Scientist: The target is Ser-tRNA deacylase from the TACK group.

Target sequence: MPTDPIYLRDAYARRFEAVVTASGDDYVVLDRTAFYPGGGGQPPDSGALEFGGRRVDVVEASKMGEDVAHRLQGEVPPPGTAVVGELDWGRRYAHMRLHTAIHLLDALLLRRNVGGEITGGQIYDDRARVDFDWPEFSREALDGLVEEANSEIRRGRRVLVKYLSREEAMAIPNLARTAPGRELLARLSTVRVVEIEGLDVQMDGGTHVADIGEIGTIRPTRVENKGRRNKRVEFILE

Starting minibinder: MFDEDDLFDFNLDGLSEEDRELIQFLLRFYGAMNPENREEFREFIRSRLESPDGFDSLRRIFSDDHSEDFQSFLI

Colleague: All structures and binding outcomes here are computed predictions, not assay results.

Scientist: Is the F25→Y mutant predicted to bind more tightly or more loosely than the starting design?

Colleague: More loosely. F25, in the binder's first helix, rests against target E183, L184 and R187. Tyrosine adds only a hydroxyl, which may be hard to accommodate there, but the mutant has no reliable pose to confirm that.

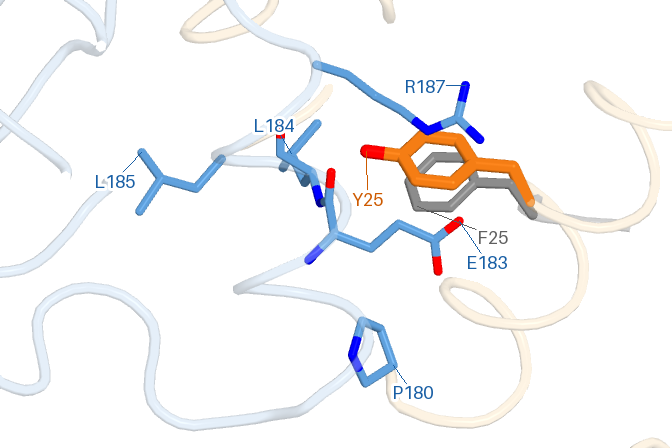
F25→Y overlaid on the earlier pose near target E183, L184 and R187, with old side chains gray, new ones orange and target residues blue. Throughout, dashed lines are the polar contacts of just the one model drawn; the text counts only contacts that most of the models share.

Scientist: Does F25→M/N37→A/S72→G improve predicted affinity?

Colleague: No, it is poorer, and the pose is uncertain. Methionine gives up the ring at 25, while N37 only grazed the target. Binder S72 had a backbone hydrogen bond to target G40, and glycine might loosen its fourth helix.

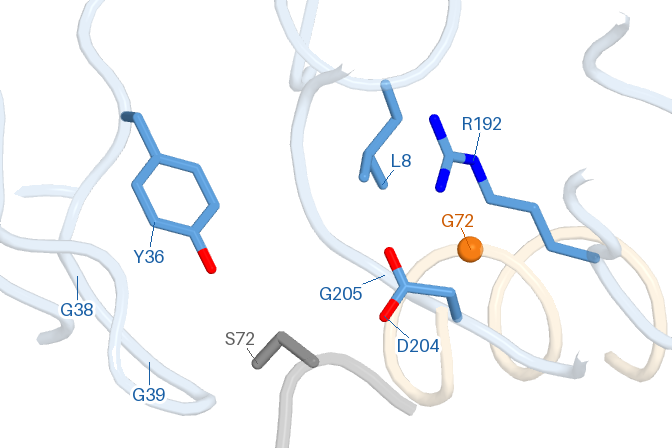
S72→G overlaid on the earlier pose near target G39 and G205.

Scientist: Does F25→L/N34→G/E36→D retain, exceed or fall short of the parent sequence's modelled binding?

Colleague: It falls short, again without a dependable pose. Besides losing the ring, the binder loses the N34 side chain that lay against target G120. Aspartate may also be too short to preserve E36's salt bridge to target R129.

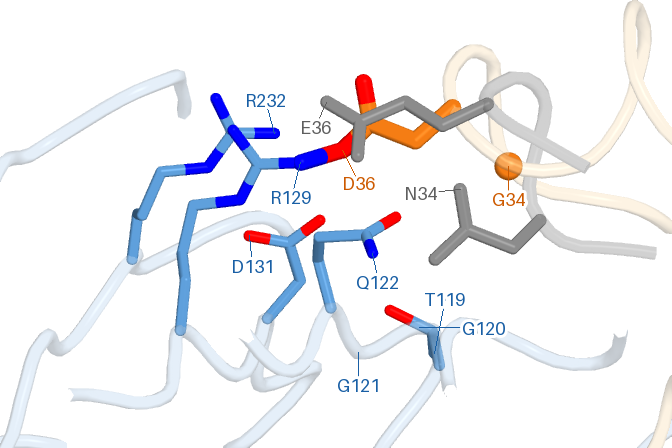
E36→D and N34→G near target G120 and R129.

Scientist: Is N37→H a predicted upgrade?

Colleague: Yes, a large one. Asparagine in the binder's second helix hardly reached the target. Histidine lies against target G40 and hydrogen-bonds to its backbone and to Q122. Glycine leaves backbone exposed, which probably suits a flat, polar ring. This becomes the parent sequence.

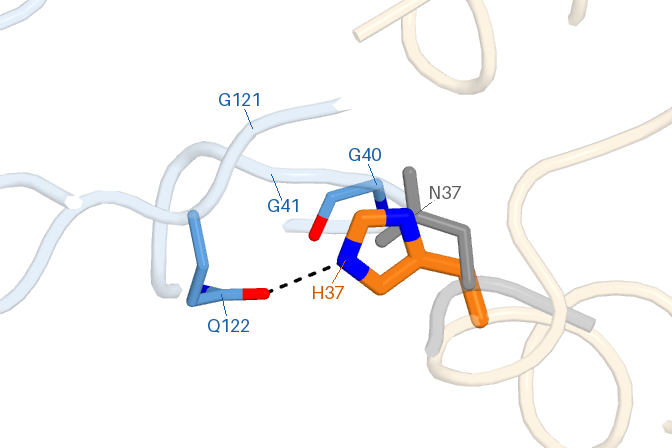
N37→H beside target G40 and Q122.

Scientist: With E21→D/R48→Y/S63→T, does predicted binding drop?

Colleague: No, it climbs, and all three carry forward. Binder D21 forms a salt bridge with target R187, which E21 only brushed in the parent sequence. Y48 keeps arginine's contacts with target G65 and E66, and T63 gains a backbone hydrogen bond to target S189. Their contributions cannot be separated.

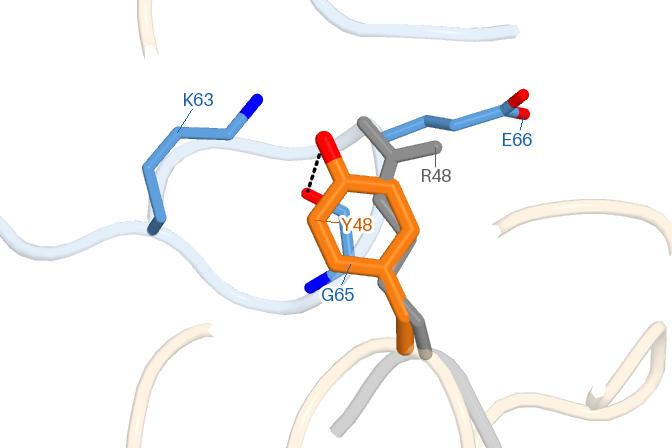
R48→Y beside target K63, G65 and E66.

Scientist: Is F29→E/S57→T/R60→M predicted to be better, worse or equivalent?

Colleague: Much worse, with no trustworthy pose. Binder F29 covered target P180 and L184, a nonpolar patch likely to disfavor glutamate. In the third helix, S57 touched target E66, and R60 made a salt bridge to it that methionine cannot form.

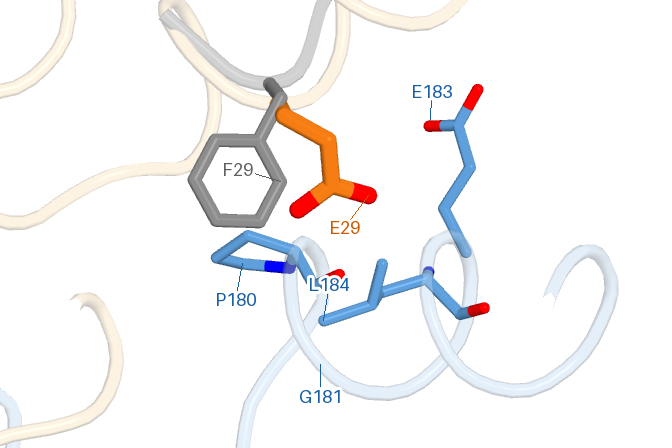
F29→E overlaid on the earlier pose near target P180 and L184.

Scientist: Is F25→M/M33→A/Y48→R a tighter or looser binder in the predictions?

Colleague: Far looser. M25 keeps phenylalanine's neighbors, though perhaps fits them less snugly, and A33 loses a faint contact with target P180. R48 lacks tyrosine's hydrogen bond to target G65. Elsewhere, binder H37 loses its bond to target G40.

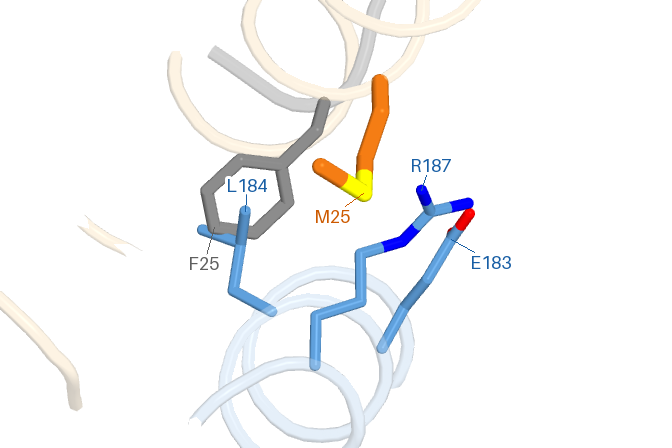
F25→M against target E183, L184 and R187.

Scientist: Does F44→W/R60→K/F70→R give better computed affinity?

Colleague: No, much poorer, and the pose is unresolved. Binder F70 sat on target L184, so arginine would bring charge to a greasy surface. Tryptophan adds bulk beside target K63, while lysine could in principle still pair with target E66.

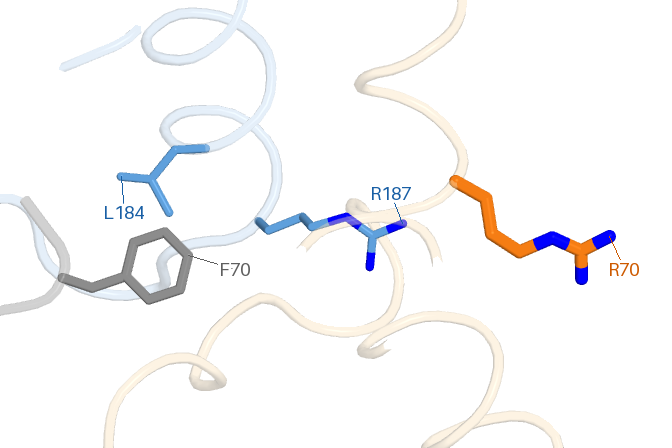
F70→R overlaid on the earlier pose near target L184 and R187.

Scientist: How does modelled binding for E43→R/E68→P/S72→A compare with the parent sequence?

Colleague: It exceeds it, so these mutations stay, though the contacts don't explain why. Binder position 43 has no stable contact either way. P68 keeps target L8 and R192 but loses a hydrogen bond to Y163. A72, like serine, sits against target G39 and G205. Proline and alanine may favor the fourth helix's shape.

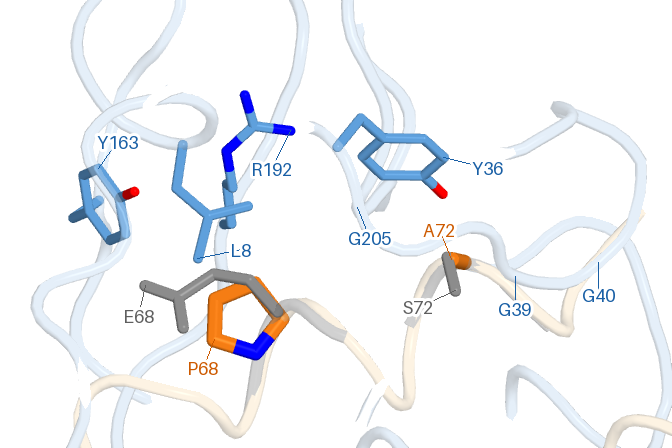
S72→A and E68→P near target L8, G39, R192 and G205.

Scientist: Is F44→M/F70→L/Q71→M an upgrade in predicted binding?

Colleague: Yes, and it becomes the parent sequence. Binder M44 and L70 keep the contacts with target K63 and L184, respectively. M71 gives up glutamine's hydrogen bonds and lies among target V191, R192, M203 and D204. A flexible, nonpolar chain plausibly suits that site, though no mutation is isolated.

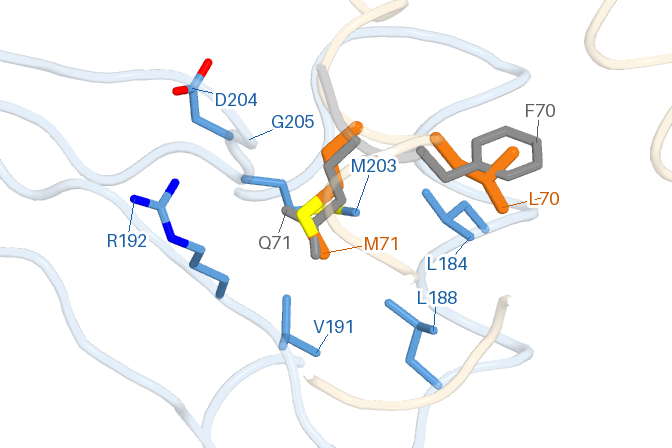
Q71→M and F70→L near target L184, V191 and M203.

Scientist: Does E40→R lower predicted binding?

Colleague: No, it holds about steady, and the parent sequence keeps E40. Both side chains lie against target G39 and hydrogen-bond to its backbone, with arginine also reaching G38. The sign of the charge seems to matter little here.

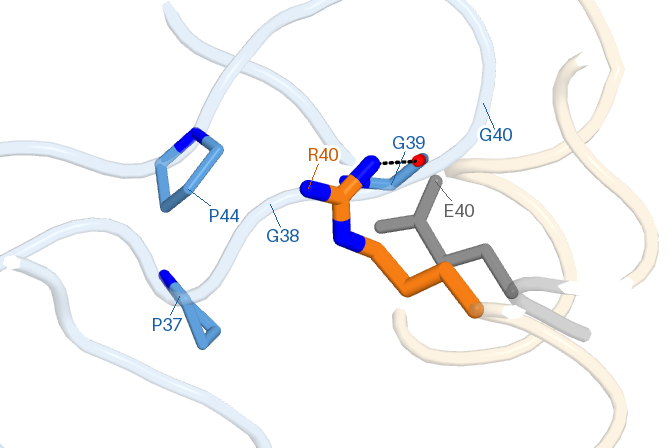
E40→R beside target G38 and G39.

Scientist: Does S57→W/R60→N/A72→V model as a better, worse or equivalent binder?

Colleague: Worse. Binder W57 trades a hydrogen bond to target E66 for packing, and N60 replaces the salt bridge with a hydrogen bond. V72 touches more target glycines, but binder H37 loses its bond to target G40, possibly through crowding.

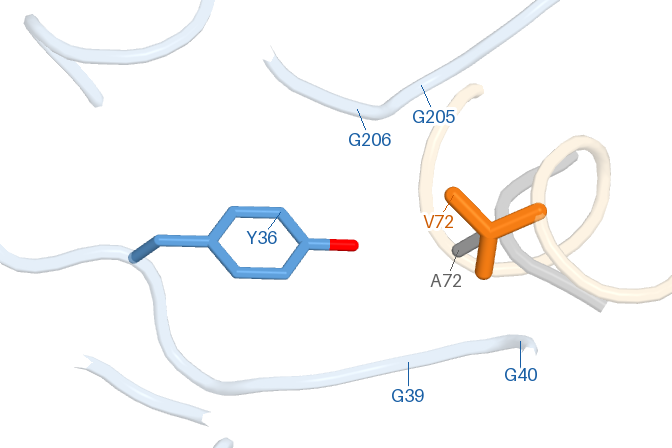
A72→V near target G39, G40 and G205.

Scientist: Should we expect tighter or looser binding from F25→D/Y48→W/I75→N?

Colleague: Much looser, with no convincing pose. Aspartate puts a negative charge by target L184 and E183, likely a poor substitute for the ring. Tryptophan enlarges the side chain lying on target K63, G65 and E66. The binder's terminal I75 had only marginal contacts.

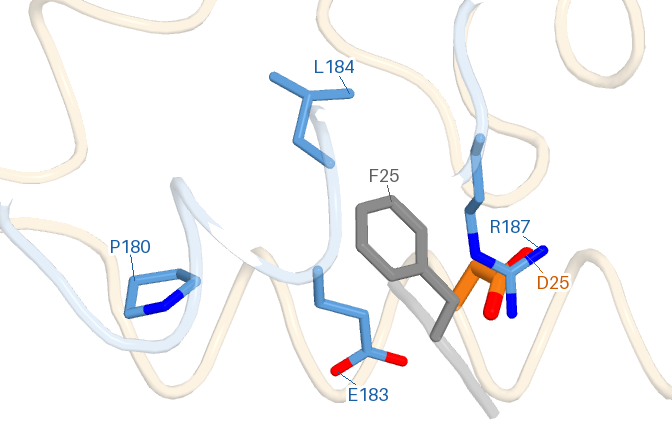
F25→D overlaid on the earlier pose near target E183, L184 and R187.

Scientist: Does R28→N/M71→I/A72→H raise predicted affinity?

Colleague: No, it lowers it. Binder N28 loses the salt bridge to target E183, and I71 trades target V191 and R192 for L188. H72 gains a hydrogen bond to target Y36, but as in the V72 mutant, binder H37 loses its bond to target G40.

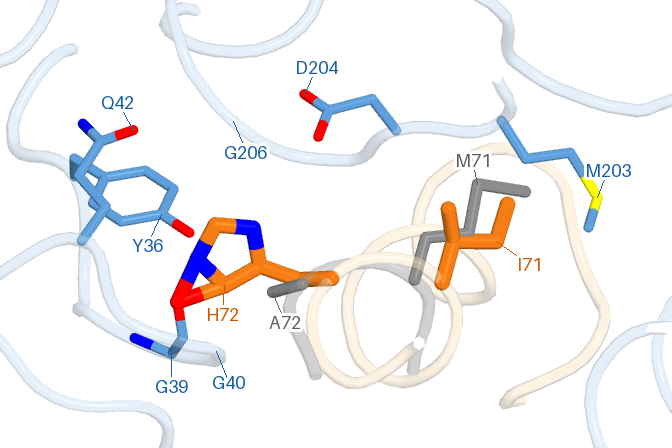
M71→I and A72→H near target Y36, G39 and M203.

Scientist: Does S51→E retain, exceed or fall short of the parent sequence's computed binding?

Colleague: It roughly retains it, and S51 stays. This binder loop residue had no lasting contact. Glutamate reaches target G65 and hydrogen-bonds to the E66 backbone, but repulsion from target E66 and D67 may cancel the benefit.

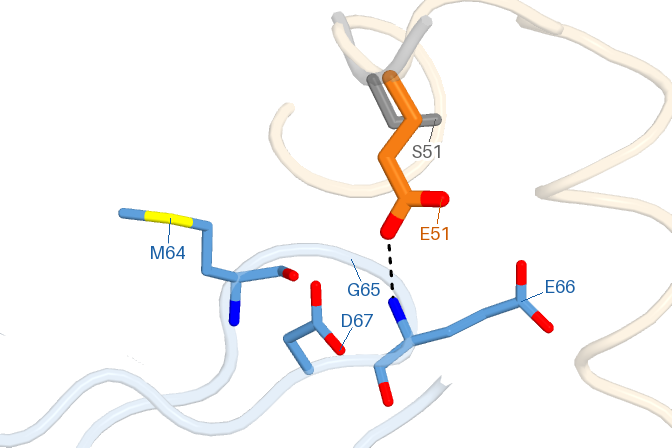
S51→E beside target G65, E66 and D67.

Scientist: Would F25→L/D69→L/A72→L count as a predicted upgrade?

Colleague: No, a large downgrade, and the pose is unreliable. The binder loses its ring at 25 and D69's salt bridge to target K63. Leucine at 72 may also be too bulky against target G39.

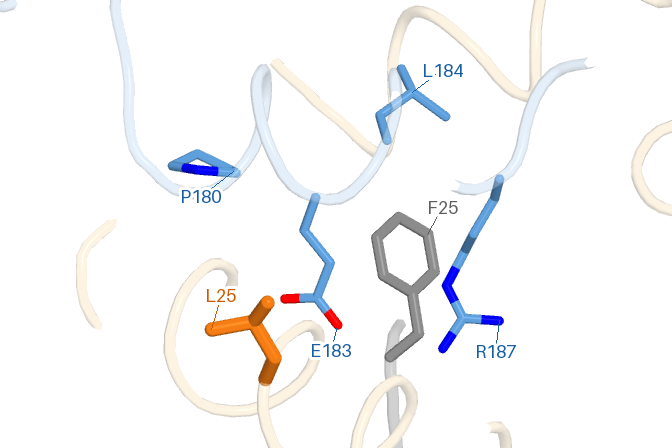
F25→L overlaid on the earlier pose near target E183, L184 and R187.

Scientist: Does modelled binding drop with F29→I/P68→T/M71→H?

Colleague: Yes, it drops. Binder I29 keeps target P180 but exchanges L184 for E183, while T68 keeps proline's contacts. H71 hydrogen-bonds to the target R192 backbone but leaves V191. Reduced nonpolar packing is a possible cause.

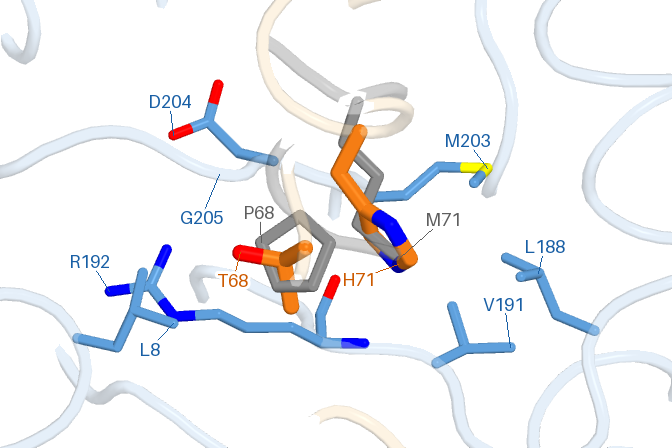
M71→H and P68→T near target L8, V191 and R192.

Scientist: Is H37→N/Y48→S/L70→W expected to bind better, worse or the same?

Colleague: Far worse. Binder N37 still touches target G40 but loses both of histidine's hydrogen bonds, undoing an earlier gain. S48 only skims target G65, where tyrosine spanned K63 to E66. W70 still contacts target L184.

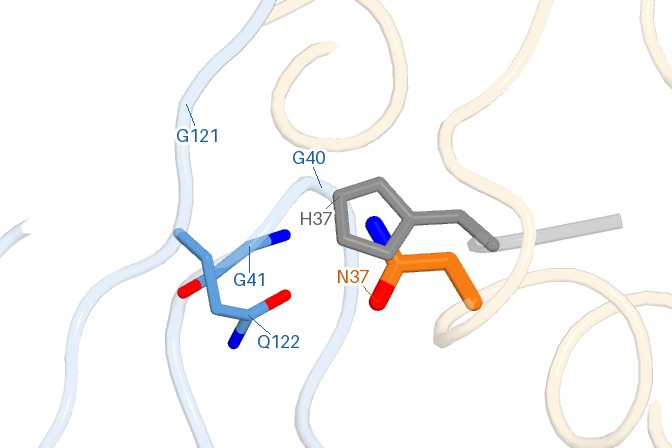
H37→N beside target G40 and Q122.

Scientist: Which design is best overall?

Colleague: The parent sequence formed by adding F44→M/F70→L/Q71→M. It is predicted to bind far better than the start, with a confidently modelled interface.

Final sequence: MFDEDDLFDFNLDGLSEEDRDLIQFLLRFYGAMNPEHREEFRRMIRSYLESPDGFDSLRRIFTDDHSPDLMAFLI

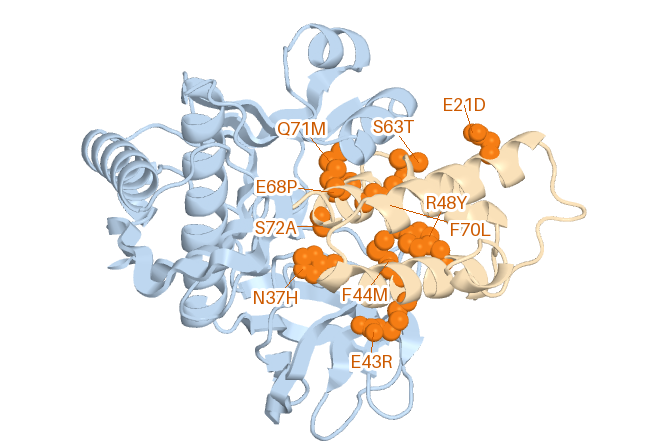
The final complex, with the target pale blue, the binder pale orange and side chains that differ from the start as orange spheres.

Scientist: What does this target want from a binder?

Colleague: The predictions favor nonpolar cover for the target helix around P180 and L184, from binder F25, F29, F62 and L70. Every mutant replacing F25 fares worse, though only tyrosine appears alone. The clearest gain is histidine at binder 37, bonding to target G40 and Q122.

Evidence from combined mutations is less certain. It favors methionine at binder 71 by target V191 and M203, tyrosine at 48 over target K63 to E66, and alanine at 72 against target G39. Binder D21, R28, E36, R60 and D69 supply opposite charges to target R187, E183, R129, E66 and K63, respectively.

The predictions argue against charges on the L184 patch, bulk at binder 72 and losing those salt bridges. Extra contacts at binder 40 or 51 bring no clear predicted benefit.